The target was an antirestriction protein from Enterobacterales.

Target sequence: MNQTGHPLPADDACRELSALYVSVVPEHERQDFWRRHFGTVPPWLSPELTILSWFSRLYREYSGGYWHFYTLSNGGVFMAPDSQETYDLYCKSNGNRATLGAEAAGIAACLMTYSHLSFVTARGDMAEHYYRLRDYALRHPESRDILNLTD

Starting binder sequence: MIEEILDEMKEEFDKVKDLYERRKVFKKYVDKIIKELEKRGIEIEEEIIRYVLMEKLSGVPLPDSSNKDIRLLKKLFKLN

Predicted complex (target, then binder):
């Protein structure tokens, strides 16, 4: 099992924010990821396919590929392409653009998806997924561009 | 009519940016749709109604589904 993200620095006692750590979900745990973290969604709904639909909407050139699944130390989750590419993304609904690396692009698609699904299910766990991921997005090196695209 | 409810929803939804406030606006219009469907003798699970309403509102195509209630709602909402 390898950690692919940066540990956020531990802060002095004067800071309000705690460190967030990202972990790659190991290959043998991938098949349980969706049930474990999205088990409260209706069985006819696929969070994974919804994320991919949002990504395809943000990036019209998308032609598939392998995605890593990630967990965050605050309980958040996301997925992102296993890629060294940069992605020129466009959000049609707000007119915003950003050029993002693969991890940030995946985070953006997941933020859009979790917000979207928070309206579909009456339960509040999709909103929790949204805000937990947003905490990581705020600390991300590409945070400004992620938030501008998804705002 | 359903189309008028959907137009009002989009207008009010677009004026609000806060996620929790948007969810309150959305719920109000979900309830209006449920009431309208009840008048027509149609009973559909709320989460299915919400799912199709979000496709209408967002423009994001839904993953493929053979669910008959989804198909009925897409017709009523003029999504196809």

Every structure and every effect on binding described here was computed by a predictive model, and none was measured.

## Variant 1: position 50

Arginine 50, in the binder's third helix, was mutated to leucine. The arginine had hydrogen-bonded to the backbone of target Phe119 and rested against target Val120. The mutation was predicted to be strongly deleterious, and the starting design remained the running best. The model could no longer place the binder with confidence. Leucine has no side-chain hydrogen bond donor, so it had probably removed a polar anchor.

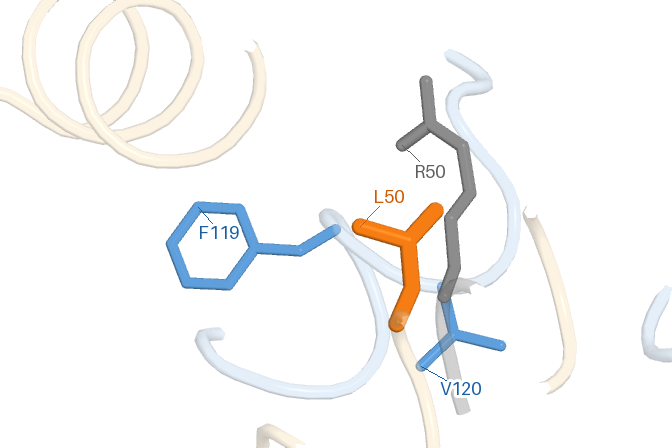
Binder arginine 50 to leucine, with the old side chain in gray, the new one in orange and target Phe119 and Val120 in blue. Here and below, any dashes link polar atoms that lie close in one sampled model; some don't hold up in repeat predictions, and the text doesn't count them.

## Variant 2: position 59

In the loop after the binder's third helix, glycine 59 was changed to tyrosine. The glycine backbone had formed a hydrogen bond with target Arg57. By the model, this variant was less likely to bind, and it was dropped. Tyr59 found no stable partner. Binder Glu47 also lost its hydrogen bond to target Thr121, although binder Arg50 reached target Ala122. Glycine may have allowed a backbone shape that was harder to adopt with a side chain.

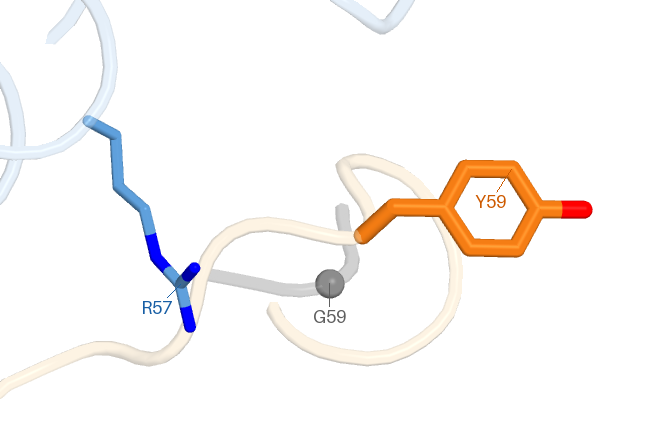
Binder glycine 59 to tyrosine, shown with target Arg57.

## Variant 3: position 22

The mutation was arginine 22 to leucine, in the binder's second helix, where the arginine had lain against target Phe119. The variant was predicted to bind far more weakly and was discarded. Leu22 still touched Phe119, but the bond from binder Glu47 to target Thr121 disappeared, as did the contact of binder Pro63 with target Leu49. These changes did not readily explain so large a penalty.

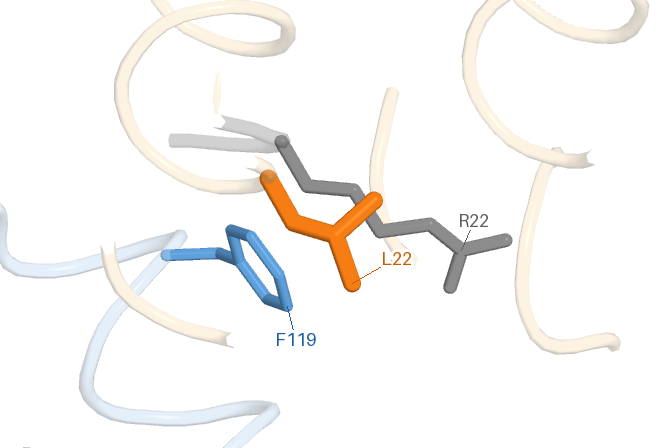
Binder arginine 22 to leucine, beside target Phe119.

## Variant 4: position 54

Methionine 54 of the binder's third helix, which had contacted target His116, Phe119 and Val120, was shortened to alanine. The change was predicted to be neutral and was not kept.

Ala54 only grazed His116 and Val120, and binder Glu47 and Pro63 lost the same interactions as in variant 3. Meanwhile, binder Leu19 reached target Ser115, binder Arg50 met target Ala122, and binder Arg23 hydrogen-bonded to the backbone of target Arg123. These gains may have offset the missing methionine.

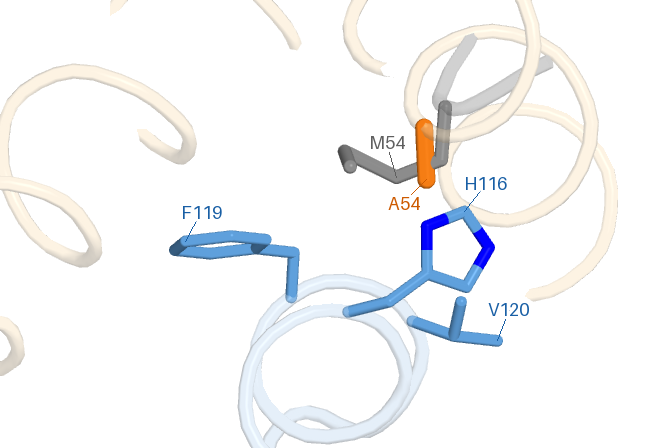
Binder methionine 54 to alanine, with target His116, Phe119 and Val120.

## Variant 5: position 59

Binder glycine 59, the loop residue whose backbone bonded to target Arg57, was mutated to isoleucine. The result was inferior by the score, leaving the running best unchanged. Ile59 made no lasting contact, and binder Met54 and Pro63 separated from target Val120 and Leu49, respectively. With both an aromatic and a branched side chain penalized, the loop seemed to depend on glycine's small size or backbone freedom.

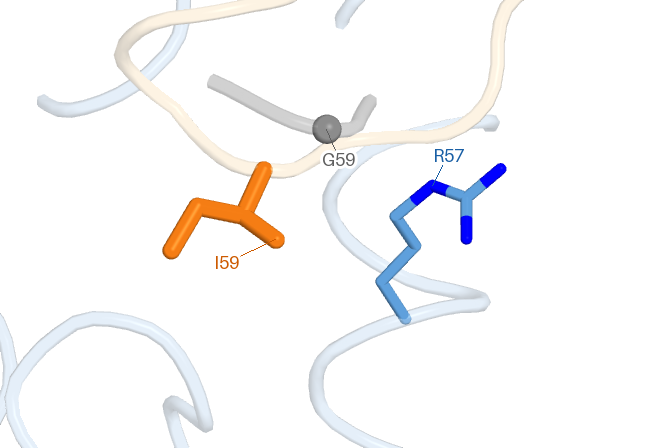
Binder glycine 59 to isoleucine, shown with target Arg57.

## Variant 6: position 50

Arginine 50 to phenylalanine replaced the binder side chain that bonded to the backbone of target Phe119 and touched Val120. This was predicted to weaken binding greatly, and the arginine was retained. No reliable arrangement of the complex emerged. Like leucine, phenylalanine cannot donate a side-chain hydrogen bond, and its greater bulk apparently did not compensate.

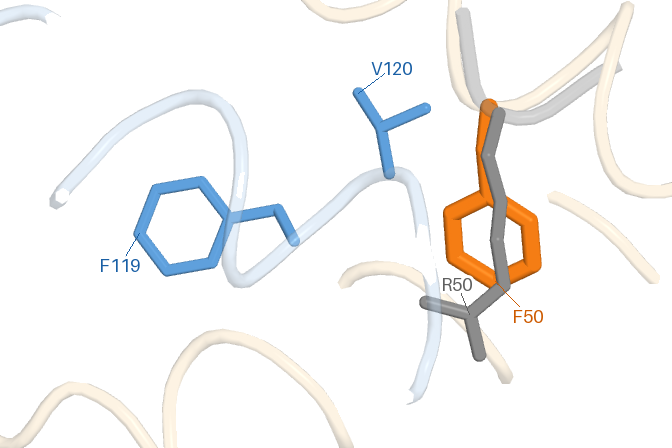
Binder arginine 50 to phenylalanine, with target Phe119 and Val120.

## Variant 7: position 62

Leucine 62, a binder loop residue with no consistent target contact, was mutated to phenylalanine. The variant was predicted to bind more tightly and became the running best.

Phe62 lay against target Thr50, Trp54 and His116, suggesting that the larger, flat ring reached a partly aromatic surface that leucine had missed. The backbone hydrogen bond to target Arg57 passed from binder Gly59 to Pro61. Binder Arg23 gained a bond to the backbone of target Arg123 and binder Arg50 touched target Ala122, while binder Glu47 lost its bond to target Thr121.

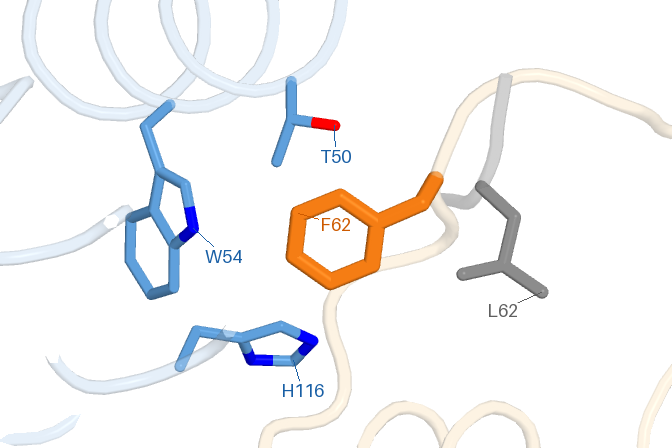
Binder leucine 62 to phenylalanine, with target Thr50, Trp54 and His116.

## Variant 8: position 61

In the same binder loop, proline 61 was changed to glycine. The proline had leaned on target Arg57 and accepted a backbone hydrogen bond from it. The mutation was predicted to be beneficial and was carried forward with Phe62.

Gly61 itself had no persistent contact. Instead, binder Ser58 took over the backbone bond to Arg57 and met target Trp54. Binder Leu19 gained target Ser115, while Phe62 left target His116. Removing the rigid proline ring probably let the end of the third helix settle against the target.

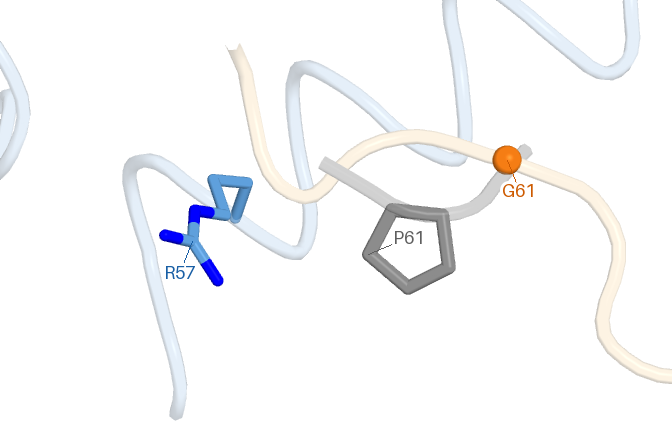
Binder proline 61 to glycine, shown with target Arg57.

## Variant 9: position 20

Tyrosine 20 in the binder's second helix, which only brushed target Tyr131 in the running best, was mutated to glutamate. The score was about the same, so the tyrosine stayed. Glu20 made glancing contact with target Ala127 and Tyr131, and binder Tyr51 picked up target Val120. Tolerance of a charge in place of a ring suggested an exposed position at the rim of the interface.

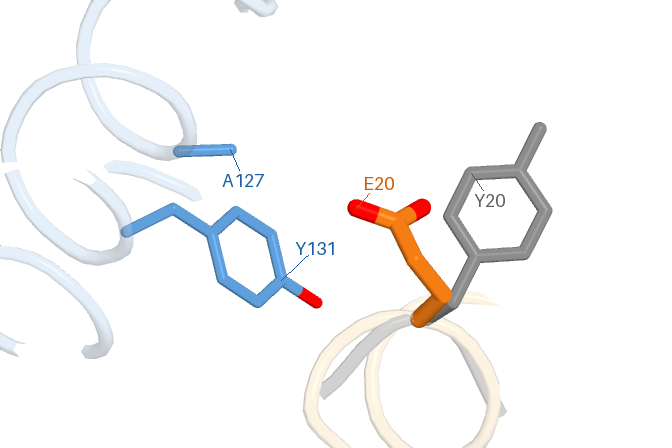
Binder tyrosine 20 to glutamate, near target Ala127 and Tyr131.

## Variant 10: position 47

The mutation was glutamate 47 to aspartate, in the binder's third helix. In the running best, the glutamate sat against target Pro42 and Trp44. The shorter acid was predicted to weaken binding and was not adopted.

Asp47 scarcely reached target Pro42, Trp44 and Val120. Binder Val60 lost target His116, though binder Gly59 regained its backbone bond to target Arg57. With one methylene fewer, aspartate likely offered too little nonpolar surface to this hydrophobic patch.

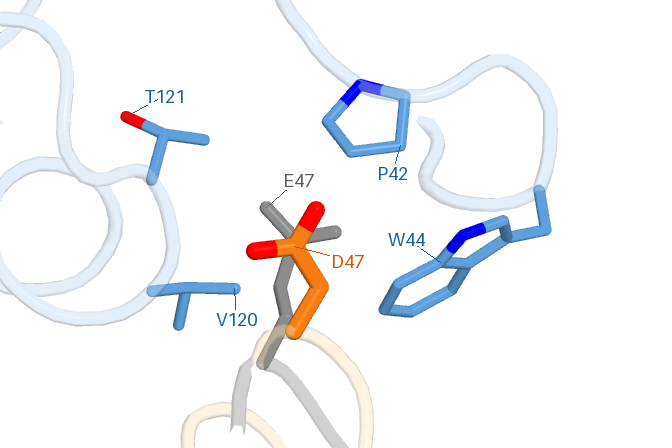
Binder glutamate 47 to aspartate, with target Pro42, Trp44, Val120 and Thr121.

## Variant 11: position 58

At the end of the binder's third helix, serine 58 was mutated to threonine. The serine had touched target Trp54 and bonded through its backbone to target Arg57. The model found the variant about as likely to bind as the running best, which stood. Thr58 preserved both interactions and added target His116. Either small residue could supply the backbone bond, which may be why the exchange mattered little.

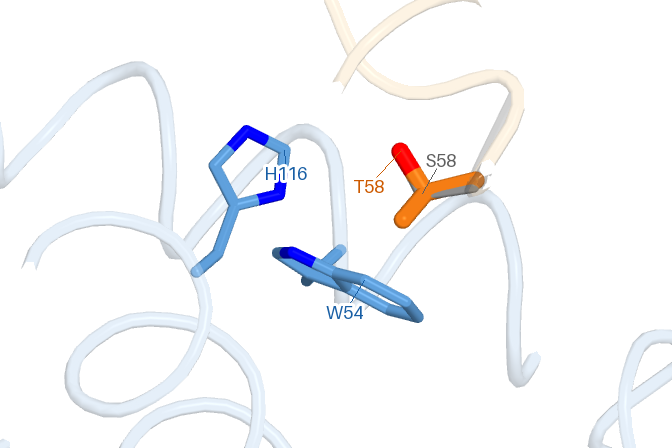
Binder serine 58 to threonine, beside target Trp54 and His116.

## Variant 12: position 47

Binder glutamate 47, lying against target Pro42 and Trp44, was changed to isoleucine. This variant was superior by the score, and Ile47 joined Gly61 and Phe62 in the running best.

The isoleucine held both contacts and added target Val120, while binder Tyr20 gained target Ala127. A branched hydrocarbon plausibly suited the proline, tryptophan and valine around it better than a carboxylate did. That reading also fitted aspartate, which had the least nonpolar surface of the three and fared worst.

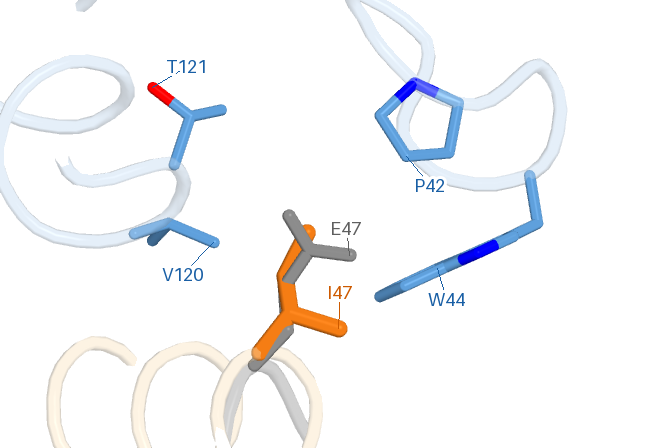
Binder glutamate 47 to isoleucine, with target Pro42, Trp44, Val120 and Thr121.

## Variant 13: position 48

The neighboring binder residue, isoleucine 48, had contacted target Trp44 and was mutated to glutamate. Predicted binding was essentially unchanged, and the variant was set aside. Glu48 still lay against Trp44. Its methylene groups may have maintained the contact while the charge pointed toward solvent, making this position less selective than position 47.

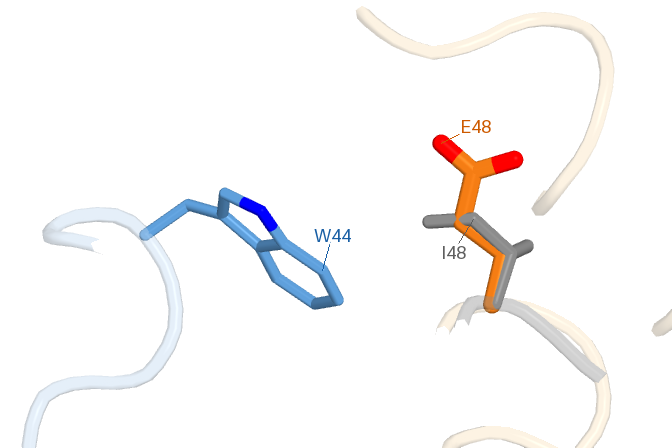
Binder isoleucine 48 to glutamate, beside target Trp44.

## Variant 14: position 54

Methionine 54 to tryptophan enlarged the binder side chain facing target His116, Phe119 and Val120. By the model, the variant was much less likely to bind, and it was rejected.

The new tryptophan touched all three residues and hydrogen-bonded to His116, which binder Phe62 also regained. However, binder Ser58 lost both target Trp54 and its bond to target Arg57, and binder Leu19 lost target Ser115. The bulky indole probably wedged nearby parts of the interface apart, outweighing its local gains.

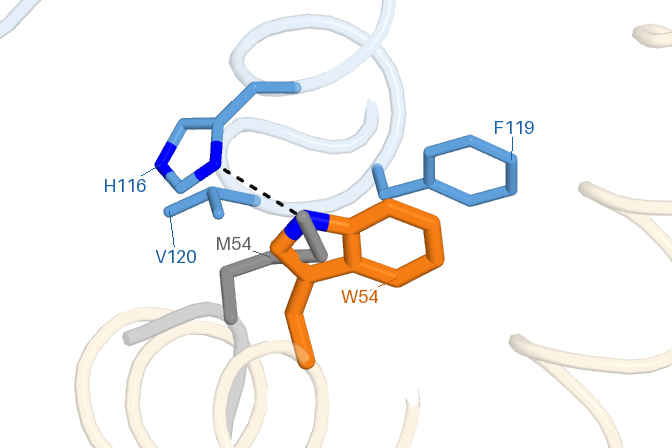
Binder methionine 54 to tryptophan, with target His116, Phe119 and Val120.

## Variant 15: position 54

Binder methionine 54, in contact with target His116, Phe119 and Val120, was next mutated to asparagine. The predicted effect was neutral, so methionine remained. Asn54 hydrogen-bonded to His116 and kept Val120 but no longer reached Phe119, and binder Val60 lost its contact with His116. Taken with alanine and tryptophan, this suggested that the site tolerated smaller or polar residues much better than added bulk.

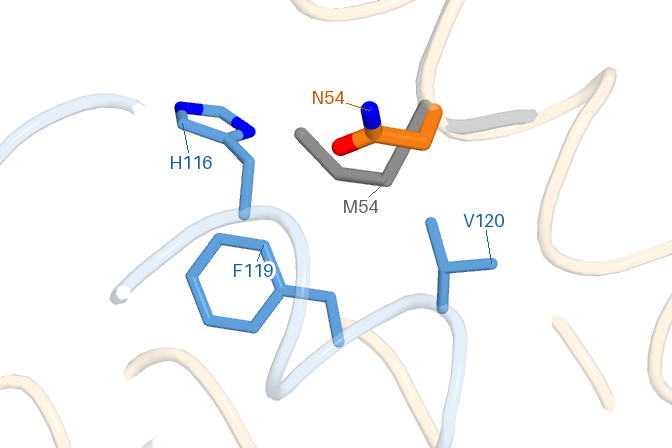
Binder methionine 54 to asparagine, with target His116, Phe119 and Val120.

## Variant 16: position 62

Phenylalanine 62 in the binder loop was changed to threonine. By this stage, the ring's only steady partner was target Leu49. The variant scored on a par with the running best and was not carried forward.

Thr62 had no stable contact, while binder Tyr51 gained target Val120. The ring had already left the surface it met in variant 7, so its earlier advantage may have depended on the loop shape that existed with Pro61.

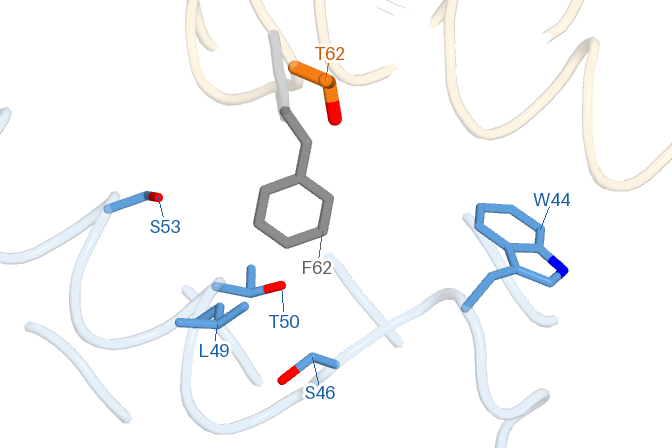
Binder phenylalanine 62 to threonine, with target Trp44, Ser46, Leu49, Thr50 and Ser53.

## Variant 17: position 50

Binder arginine 50, still bonded to the backbone of target Phe119 and touching Val120, was mutated to methionine. Binding was predicted to be far weaker, and the running best was kept. The model again failed to settle on a trustworthy placement. Methionine is long and flexible like arginine, so the missing feature was most likely the charged, hydrogen-bonding tip.

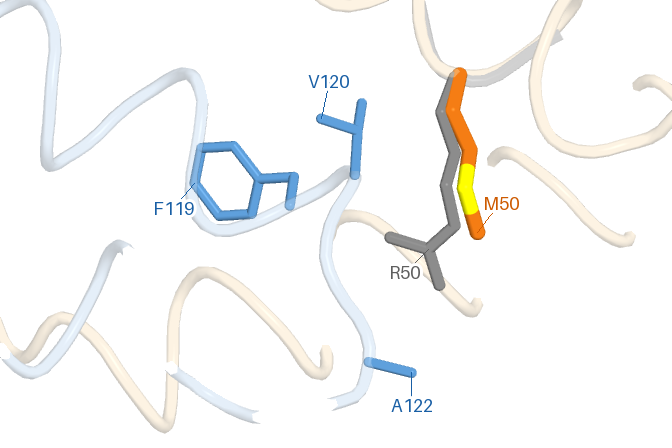
Binder arginine 50 to methionine, with target Phe119, Val120 and Ala122.

## Variant 18: position 50

Arginine 50 to histidine put an imidazole at the binder position that engaged target Val120 and the Phe119 backbone. The mutation was predicted to be deleterious and was dropped, although the penalty was smaller than for the three nonpolar replacements.

His50 hydrogen-bonded to the backbones of both Phe119 and Val120 and stayed against Val120. This supported the idea that a donor here held the binder in place, with arginine's reach or positive charge perhaps providing a further advantage.

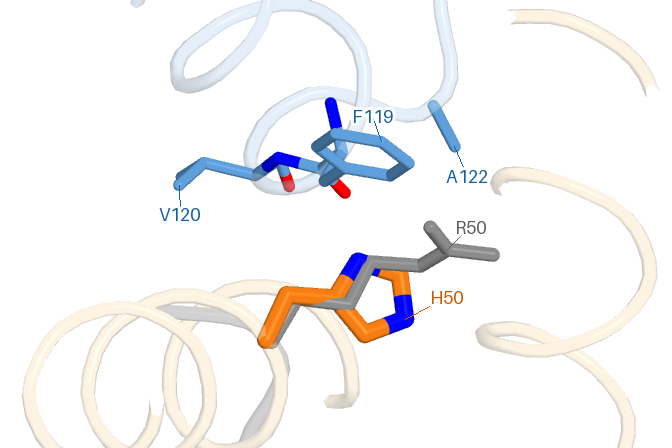
Binder arginine 50 to histidine, with target Phe119, Val120 and Ala122.

## Variant 19: position 13

In the binder's first helix, phenylalanine 13, which rested on target Phe119, was mutated to tryptophan. The model predicted neither tighter nor weaker binding, and phenylalanine was retained. Trp13 made the same contact and gained no others. Either aromatic ring apparently covered this side of Phe119 adequately.

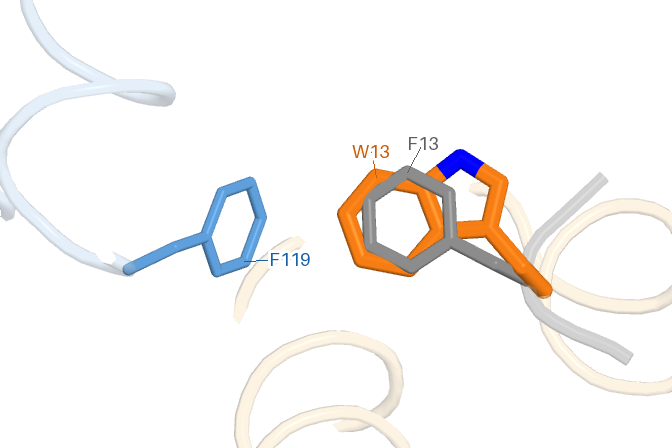
Binder phenylalanine 13 to tryptophan, beside target Phe119.

## The resulting design

The overall best was variant 12, which combined glutamate 47 to isoleucine, proline 61 to glycine and leucine 62 to phenylalanine. It was far superior to the starting design by the score, and its interface was predicted with confidence.

Final binder sequence: MIEEILDEMKEEFDKVKDLYERRKVFKKYVDKIIKELEKRGIEIEEIIIRYVLMEKLSGVGFPDSSNKDIRLLKKLFKLN

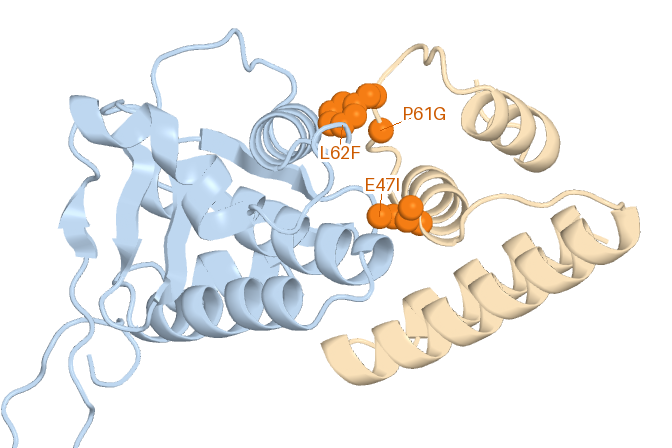
The whole final complex, with the target in pale blue, the binder in pale orange and the side chains that differ from the start as orange spheres.

## What the predictions favored

The favored binder surrounded target Phe119 with Phe13, Leu19, Arg22, Arg23, Phe26 and Met54, and hydrogen-bonded to the nearby target backbone through Arg23 and Arg50. Arginine at binder position 50 was the clearest preference: histidine was only a partial substitute, and every nonpolar replacement left the complex without a reliable model. Arginine was also strongly preferred to leucine at position 22, for unclear reasons, while position 13 accepted either ring tested. Leu19, Arg23 and Phe26 were never mutated, so their importance was inferred from contacts alone.

Against target Pro42, Trp44 and Val120, the predictions favored hydrophobic isoleucine over either acid at binder position 47, with the untested Tyr51 covering target Trp44 and Leu45 alongside it. Near target Trp54 and Arg57, where binder Ser58 and Val60 made the contacts, they favored glycine at binder positions 59 and 61, probably for its flexibility. Phenylalanine at position 62 helped when introduced but was later replaceable by threonine. Positions 20 and 48 tolerated glutamate, and position 58 tolerated threonine.

By the model, the changes to avoid in the binder were removing Arg50 or Arg22, placing a short acid at position 47, adding a large side chain at position 59, and crowding position 54, where alanine, asparagine and methionine all served about equally but tryptophan was heavily penalized.